# Shaping a nanobody against an ASCH domain-containing protein

The target was an ASCH domain-containing protein from Comamonadaceae.

Target sequence: MKALSVRQPWAWLIVNGYKPVENRTWETLYRGPVLMHASKTMTAADFEACQIFLASDPLTRHLVDVLPQPLYLPRGGIVGRADVVACQRAHESPFFVGPFGHVLANARPLPFTPLTGRLGYFNASGVWS

Starting nanobody, numbered sequentially rather than by an antibody scheme: EVQLVESGGGLVQPGGSLRLSCAASGFTFSNSEMSWVRQAPGKGLEWVATITQSGDKKDYVDSVKGRFTISRDNAKKSLYLQMNSLRAEDTAVYYCAKFSFGSGVSASRGQGTLVTVSS

Predicted complex (target, then binder):
Amino acid sequence: MKALSVRQPWAWLIVNGYKPVENRTWETLYRGPVLMHASKTMTAADFEACQIFLASDPLTRHLVDVLPQPLYLPRGGIVGRADVVACQRAHESPFFVGPFGHVLANARPLPFTPLTGRLGYFNASGVWS
Amino acid sequence: EVQLVESGGGLVQPGGSLRLSCAASGFTFSNSEMSWVRQAPGKGLEWVATITQSGDKKDYVDSVKGRFTISRDNAKKSLYLQMNSLRAEDTAVYYCAKFSFGSGVSASRGQGTLVTVSS
């Protein structure tokens, strides 16, 4: 099964169904199931940047209060799954920045499974959702 | 703290021109790819254009190719969008956006500037 590495707390927002689109500078033709991998690195500045982003839009502002504190965000492994259903240059979600939105559906959290991340969509052999 | 402040929007007739600016602070501007994103009234967000760190590569959504030019001045920490031959469908709030490159993408976006193209 393919996996995609995303930095926390953005990965948490995806697997809990708040963030339906992942922004990348590259297009994908991949469609189908994807494991959501939380990157090992998340600095205090990374967490603060997400808080500022959420606060900047009325549709996402309430999520600042819902984000888990950094200590409670798993990192360096699988944290959930979704389906890649499209790759678009436009999206209705306030989380879209582009240039390519990898559109996600059916997101759900999974029990944490440690895994070394890789760039792009990568094979997560032996990991089942 | 990352700040992006857009300006230069206004009311313009079809066929007219506007130049948008984005003043950036709180990060190393020359290390970031920059984008323009727009939101028409009652619509979702649409990517418009992206420029590389040095400005050597530029990409545009098909609907604006040949009419819009993205540019940057790294010394002034500023991003620009020259919009020519404006059409009613270009009416939108225009946002300046940046990526933080690395494993995982961190996104920042300003408050936007309104462009209204009306006869």

Every complex described here was modelled, and every outcome was predicted rather than measured.

## Along the CDR3 loop

Trial 1 introduced A97T, S103N and S108K into the binder. Ser103 had hydrogen-bonded to target Arg7, while Ala97 and Ser108 grazed target Val97 and Phe53, respectively. The combination was expected to hurt, so the starting design remained the parent sequence. No reliable pose emerged to explain why.

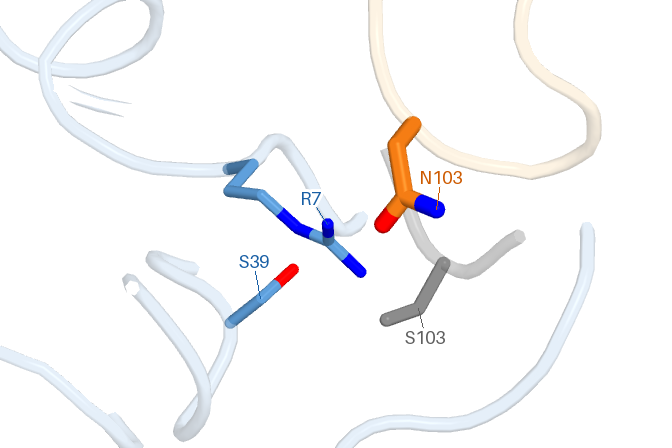
S103N overlaid on the earlier pose, with the old side chain gray, the new one orange, and target Arg7 and Ser39 blue. These views use one predicted model apiece and draw its polar contacts as dashes; the text goes by what most predictions agree on, which may be fewer bonds.

Trial 2 paired F99I with A107M. Phe99 had rested against target Thr25, Gly98 and Pro99, and Ala107 against target Phe53. These mutations were expected to reduce affinity and were dropped. The binder could not be placed with confidence, leaving the cause unclear.

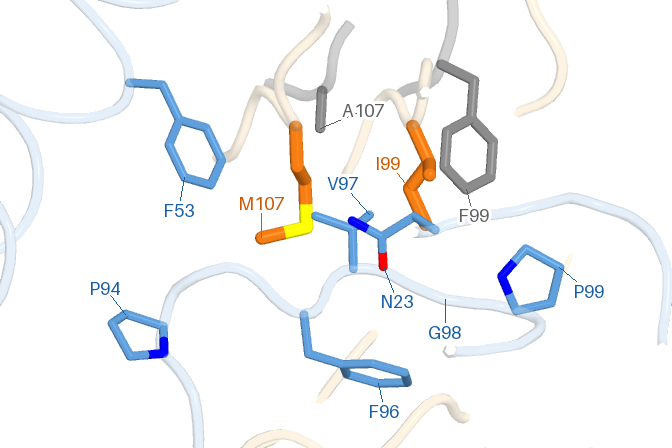
F99I and A107M on the earlier pose, with target Phe53, Gly98 and Pro99.

In trial 3, F99L changed the same phenylalanine, while G102Y added a ring where there had been no steady target contact. The pair was expected to enhance affinity and entered the parent sequence. Leu99 only brushed target Gly98 and Pro99, and Tyr102 lightly met target Arg7, Arg24 and Leu119. Nearby, binder Ser103 gained a hydrogen bond to target Ser39, and Val105 settled against target Arg24, so the benefit may have come from reseating the loop.

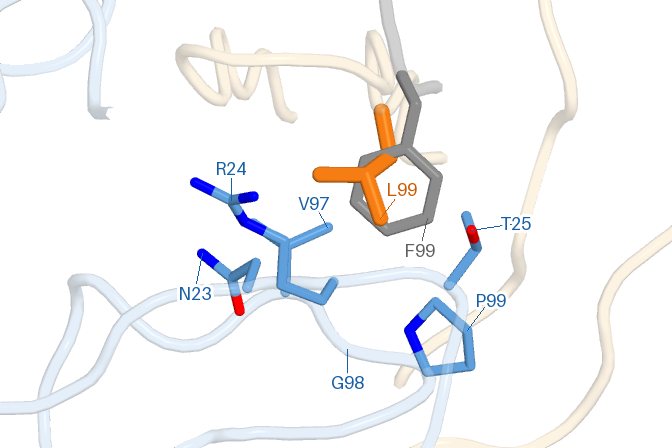
F99L with target Thr25, Val97, Gly98 and Pro99.

## The middle of CDR3, beside target Asn23 and Arg24

Trial 4 made G104Q and V105N. Gly104 had skimmed target Ser5, Val6, Arg7 and Arg24, and Val105 had leaned on target Asn23 and Arg24. The changes were expected to hurt badly and were discarded. No dependable pose resulted; perhaps glutamine lacked room, or asparagine could not replace valine's nonpolar surface.

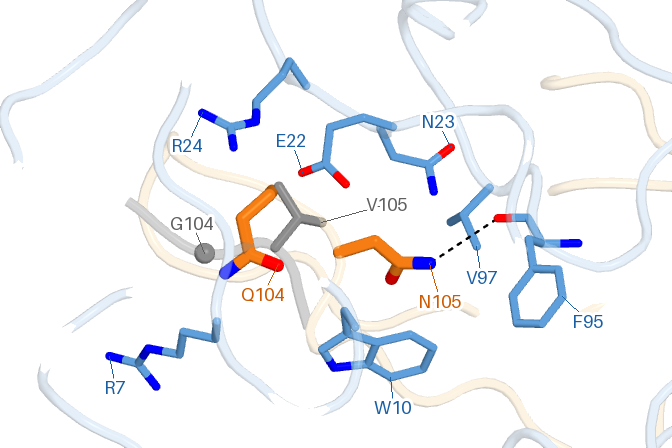
G104Q and V105N with target Arg7, Asn23 and Arg24.

Trial 5 combined V105I and S106I, enlarging that valine and replacing a serine that had just reached target Trp10. This was expected to help, and both isoleucines were carried forward. Ile105 made only glancing contact with target Glu22 and Arg24, as did Ile106 with target Trp10. A hydrophobic side chain generally suits a tryptophan neighbor, but such faint contacts did not explain the gain.

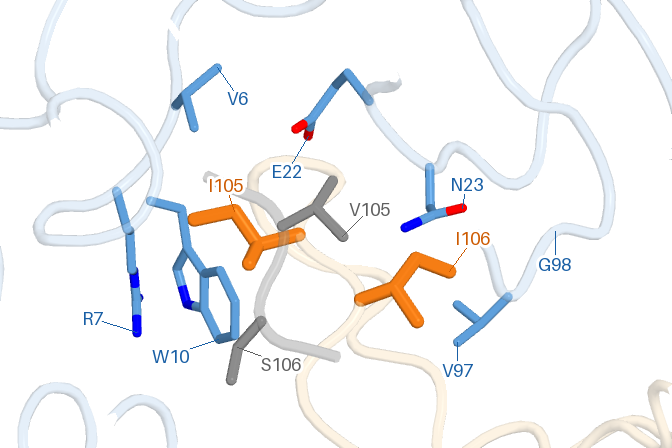
V105I and S106I with target Trp10, Glu22 and Asn23.

Trial 6 brought together E33Q in CDR1, T52S in CDR2 and S103G in CDR3. Glu33 had grazed target Thr25, Thr52 had no regular partner, and Ser103 had a backbone hydrogen bond with target Arg24. The trio was expected to enhance affinity greatly and joined the parent sequence.

Gln33 and Ser52 made no lasting contact, and Gly103 merely brushed target Arg24. However, binder Tyr102 gained packing against target Trp10 and a hydrogen bond to target Lys19, and Leu99 now rested on target Val97. Binder Glu1 let go of target Ile52, and Leu45 of target Pro94 and Phe96. Glycine's flexibility may have let its neighbors fit more closely, although none of the three mutations was tested alone.

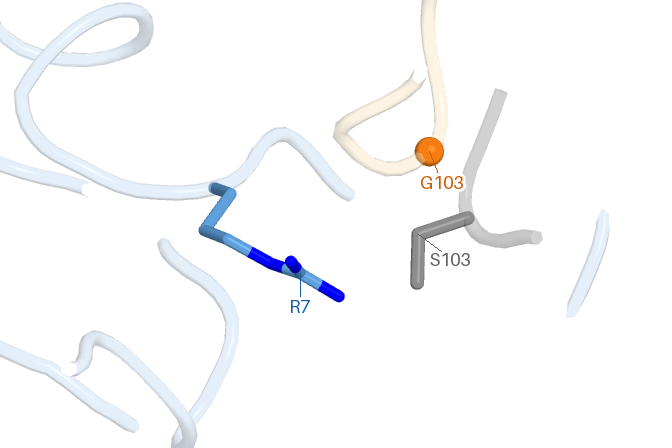
S103G beside target Arg7.

## The CDR3 side chains around target Trp10 and Asn23

Trial 7 made Y102F, I105L and I106V. Tyr102 had packed against target Val6, Arg7 and Trp10, with hydrogen bonds to target Lys19 and Glu22 and a backbone hydrogen bond with Arg7. Ile105 had lain against target Asn23, Arg24, Thr25 and Val97, bonding backbone to backbone with Asn23. Ile106 had nestled among target Trp10, Phe53 and Phe95.

The set was expected to reduce affinity sharply and was not kept. No trustworthy pose was found. Removing tyrosine's hydroxyl would eliminate its side-chain hydrogen bonds, and reshaping the isoleucines may have loosened their fit.

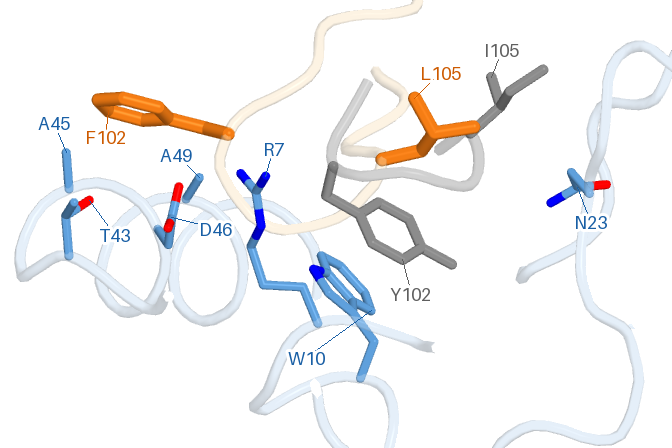
Y102F and I105L on the earlier pose, with target Arg7, Trp10 and Asn23.

Trial 8 changed the same three residues, starting from the same contacts, through Y102W, I105Q and I106M. These too were expected to hurt severely, and the parent sequence stood. The binder sat differently, with faint contacts from Trp102 to target Val97 and Gly98, Gln105 to target Arg7 and Asp46, and Met106 to target Ala49 and Ile52. A larger ring and two longer, flexible chains apparently did not fit the original site together.

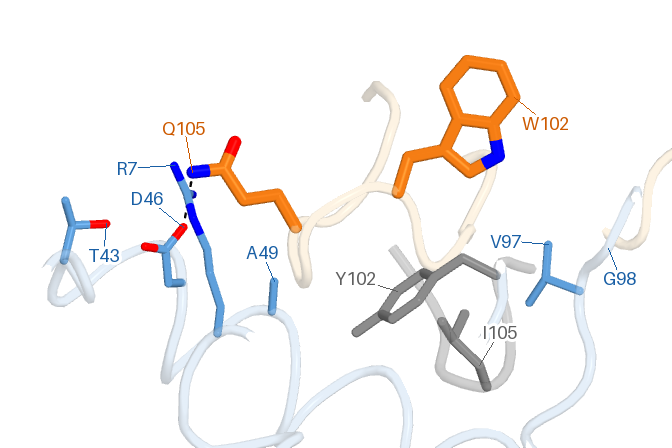
Y102W and I105Q with target Arg7, Asp46 and Val97, the old binder overlaid on the new pose.

In trial 9, G103D replaced the glycine skimming target Arg24, and I105T the isoleucine covering target Asn23 through Thr25 and Val97. Expected to reduce affinity substantially, the pair was set aside. The pose was uncertain, but aspartate may have restricted the loop, while threonine offered less nonpolar surface.

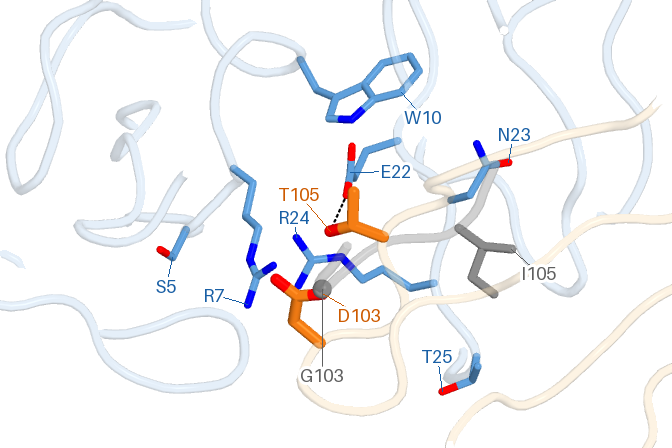
G103D and I105T with target Asn23, Arg24 and Thr25.

Trial 10 coupled D59Y in CDR2 with I106F. Asp59 had lightly touched target Arg89, while Ile106 lay against target Trp10, Phe53 and Phe95. The result was expected to hurt considerably and was dropped. Tyr59 found no steady partner, and Phe106 packed against target Arg7 and Trp10. Binder Leu45 and Phe101 gained contacts with target Pro94 and Thr25, respectively, but Tyr102 lost target Trp10 and Lys19, and Leu99 lost target Val97. The new phenylalanine may have competed with Tyr102 for space.

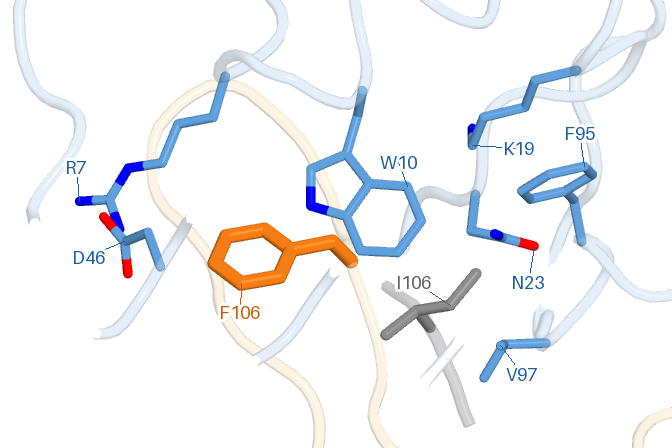
I106F with target Arg7, Trp10, Lys19 and Phe95.

Trial 11 tried L99F and Y102W. Leu99 had rested on target Val97, and Tyr102 had combined packing on target Trp10 with bonds to target Lys19 and Glu22. The mutations were expected to reduce affinity markedly and went no further. In a different pose, Phe99 met target Ile52 and Phe53, while Trp102 had no stable contact. Since the starting design had accommodated Phe99, the bulky, hydroxyl-free tryptophan seemed the likelier cause.

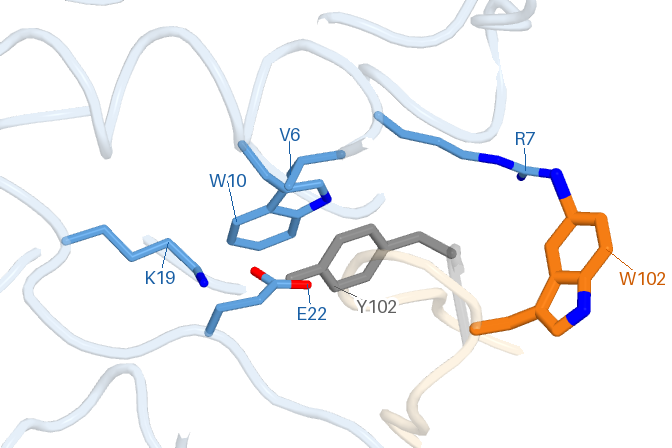
Y102W with target Arg7, Trp10, Lys19 and Glu22.

Trial 12 applied I105T and I106S to the isoleucines lying against target Asn23 and Trp10, respectively. This was expected to hurt greatly, leaving the parent sequence unchanged. In a shifted pose, Thr105 hydrogen-bonded to target Glu22, Arg24 and the Asn23 backbone, while Ser106 kept only Trp10 of the target's aromatic cluster. Binder Leu45 regained target Pro94 and Phe96, but Tyr102 lost its packing on target Arg7 and Trp10 and its bond to Lys19. Binder Glu1 also neared the like-charged target Glu48. The added hydrogen bonds apparently could not make up for the lost fit.

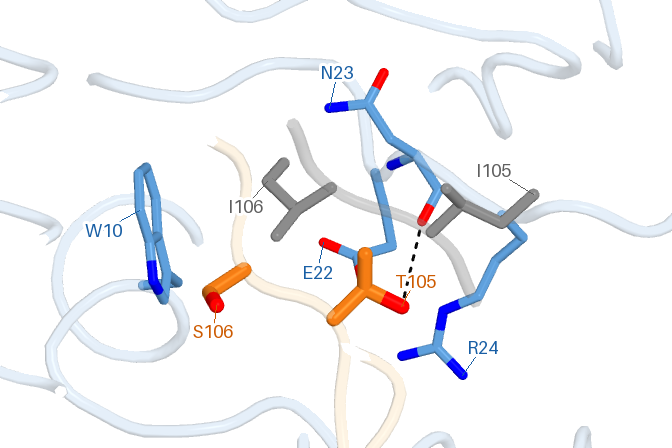
I105T and I106S with target Trp10, Glu22 and Arg24, the old binder overlaid on the new pose.

## From the base of CDR3 to its glycines

Trial 13 made A97Y and Y102H. Ala97 had grazed target Val97, while Tyr102 reached across target Trp10, Lys19 and Glu22. The pair was expected to reduce affinity steeply and was rejected. The binder relocated, with Tyr97 hydrogen-bonding to target Glu48 and packing against it and target Ile52, and His102 only brushing target Thr25. Histidine may have lacked tyrosine's reach, or bulk at the loop's base may have forced the move.

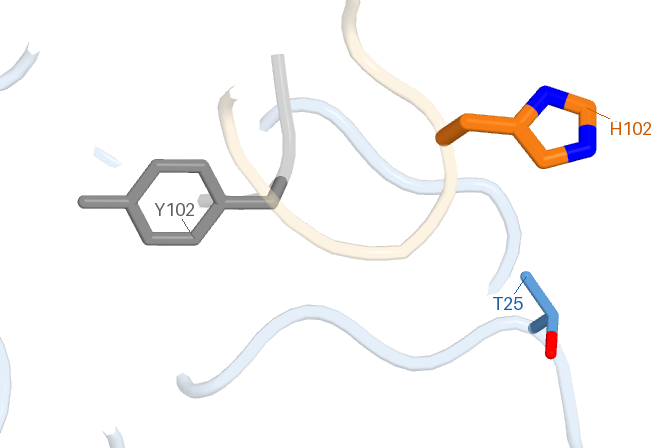
Y102H with target Thr25, the old binder overlaid on the new pose.

In trial 14, G103N and I105R replaced the glycine beside target Arg24 and the isoleucine paired with target Asn23. They were expected to hurt badly and were not retained. In the altered pose, Asn103 had no consistent partner, and Arg105 lay near target Arg7. Another positive charge probably suited this arginine-bearing patch poorly.

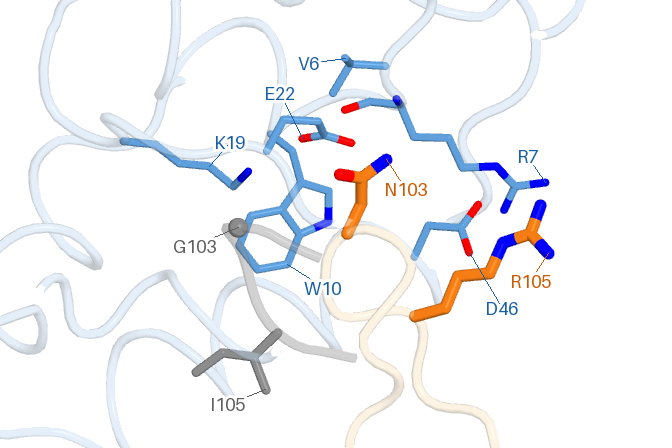
G103N and I105R with target Arg7, Lys19 and Glu22, the old binder overlaid on the new pose.

Trial 15 introduced G104W and I106F. Gly104 had skimmed target Glu22, Asn23 and Arg24, and Ile106 had contacted the target's aromatic cluster. The two rings were expected to reduce affinity greatly, so the parent sequence stayed. The binder took another pose, with Trp104 against target Ile52, Phe53 and Ser56, and Phe106 against target Ala49 and Ile52. The original site probably lacked room for so much bulk.

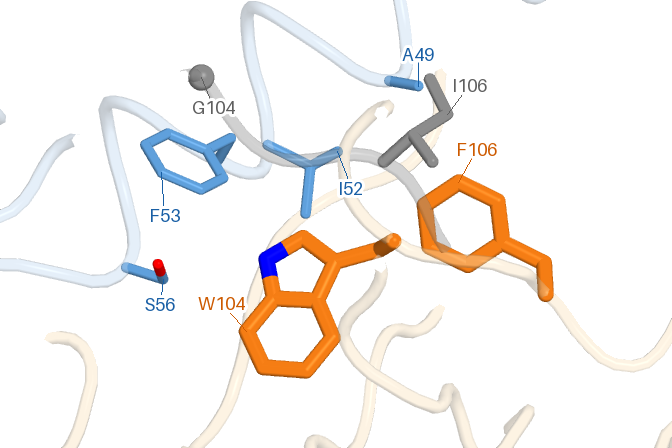
G104W and I106F with target Ala49, Ile52, Phe53 and Ser56, the old binder overlaid on the new pose.

## The whole interface

The best design came from trial 6 and carried E33Q, T52S, F99L, G102Y, S103G, V105I and S106I. Together these were expected to enhance affinity greatly over the start, and the interface was modelled with confidence.

Final sequence: EVQLVESGGGLVQPGGSLRLSCAASGFTFSNSQMSWVRQAPGKGLEWVATISQSGDKKDYVDSVKGRFTISRDNAKKSLYLQMNSLRAEDTAVYYCAKLSFYGGIIASRGQGTLVTVSS

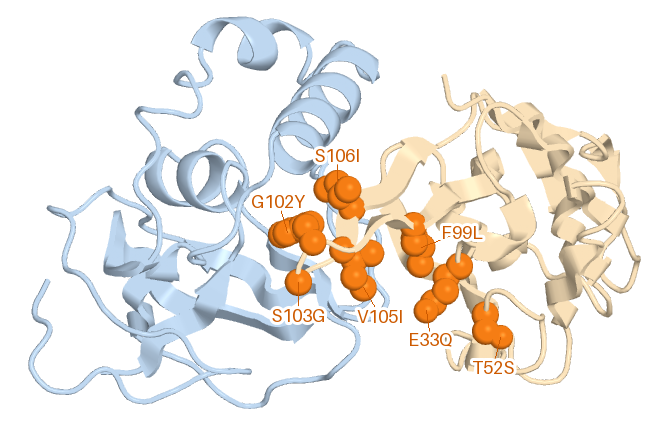
The final complex, with the target pale blue, the binder pale orange and side chains that differ from the start as orange spheres.

The predictions favored a binder that engaged this target with both framework and CDR3. In the framework, Leu45 and Trp47 bonded backbone to backbone with target His91 and Arg89, respectively. Trp47 also offered a broad aromatic surface to target Arg89, Phe96, Gly98 and Pro99, while Glu46 rested on target Ala90. Arg109 supplied a salt bridge to target Asp57 and a hydrogen bond to the backbone of target Pro94. These framework positions were never varied.

In CDR3, the models preferred tyrosine at 102, with a ring for target Trp10 and a hydroxyl suited to target Lys19 and Glu22. They favored isoleucine at 105, along target Asn23 to Thr25, and at 106, against target Trp10, Phe53 and Phe95. Glycines at 103 and 104 linked these anchors, while nonpolar Leu99 and Ala107 covered target Val97.

The changes to avoid, by these predictions, were other rings at 102, larger residues at 103 and 104, polar or charged residues at 105, and phenylalanine at 106. Each was tried only alongside other mutations, so individual blame remained uncertain, but even a set of conservative swaps at 102, 105 and 106 was expected to cost a great deal of affinity.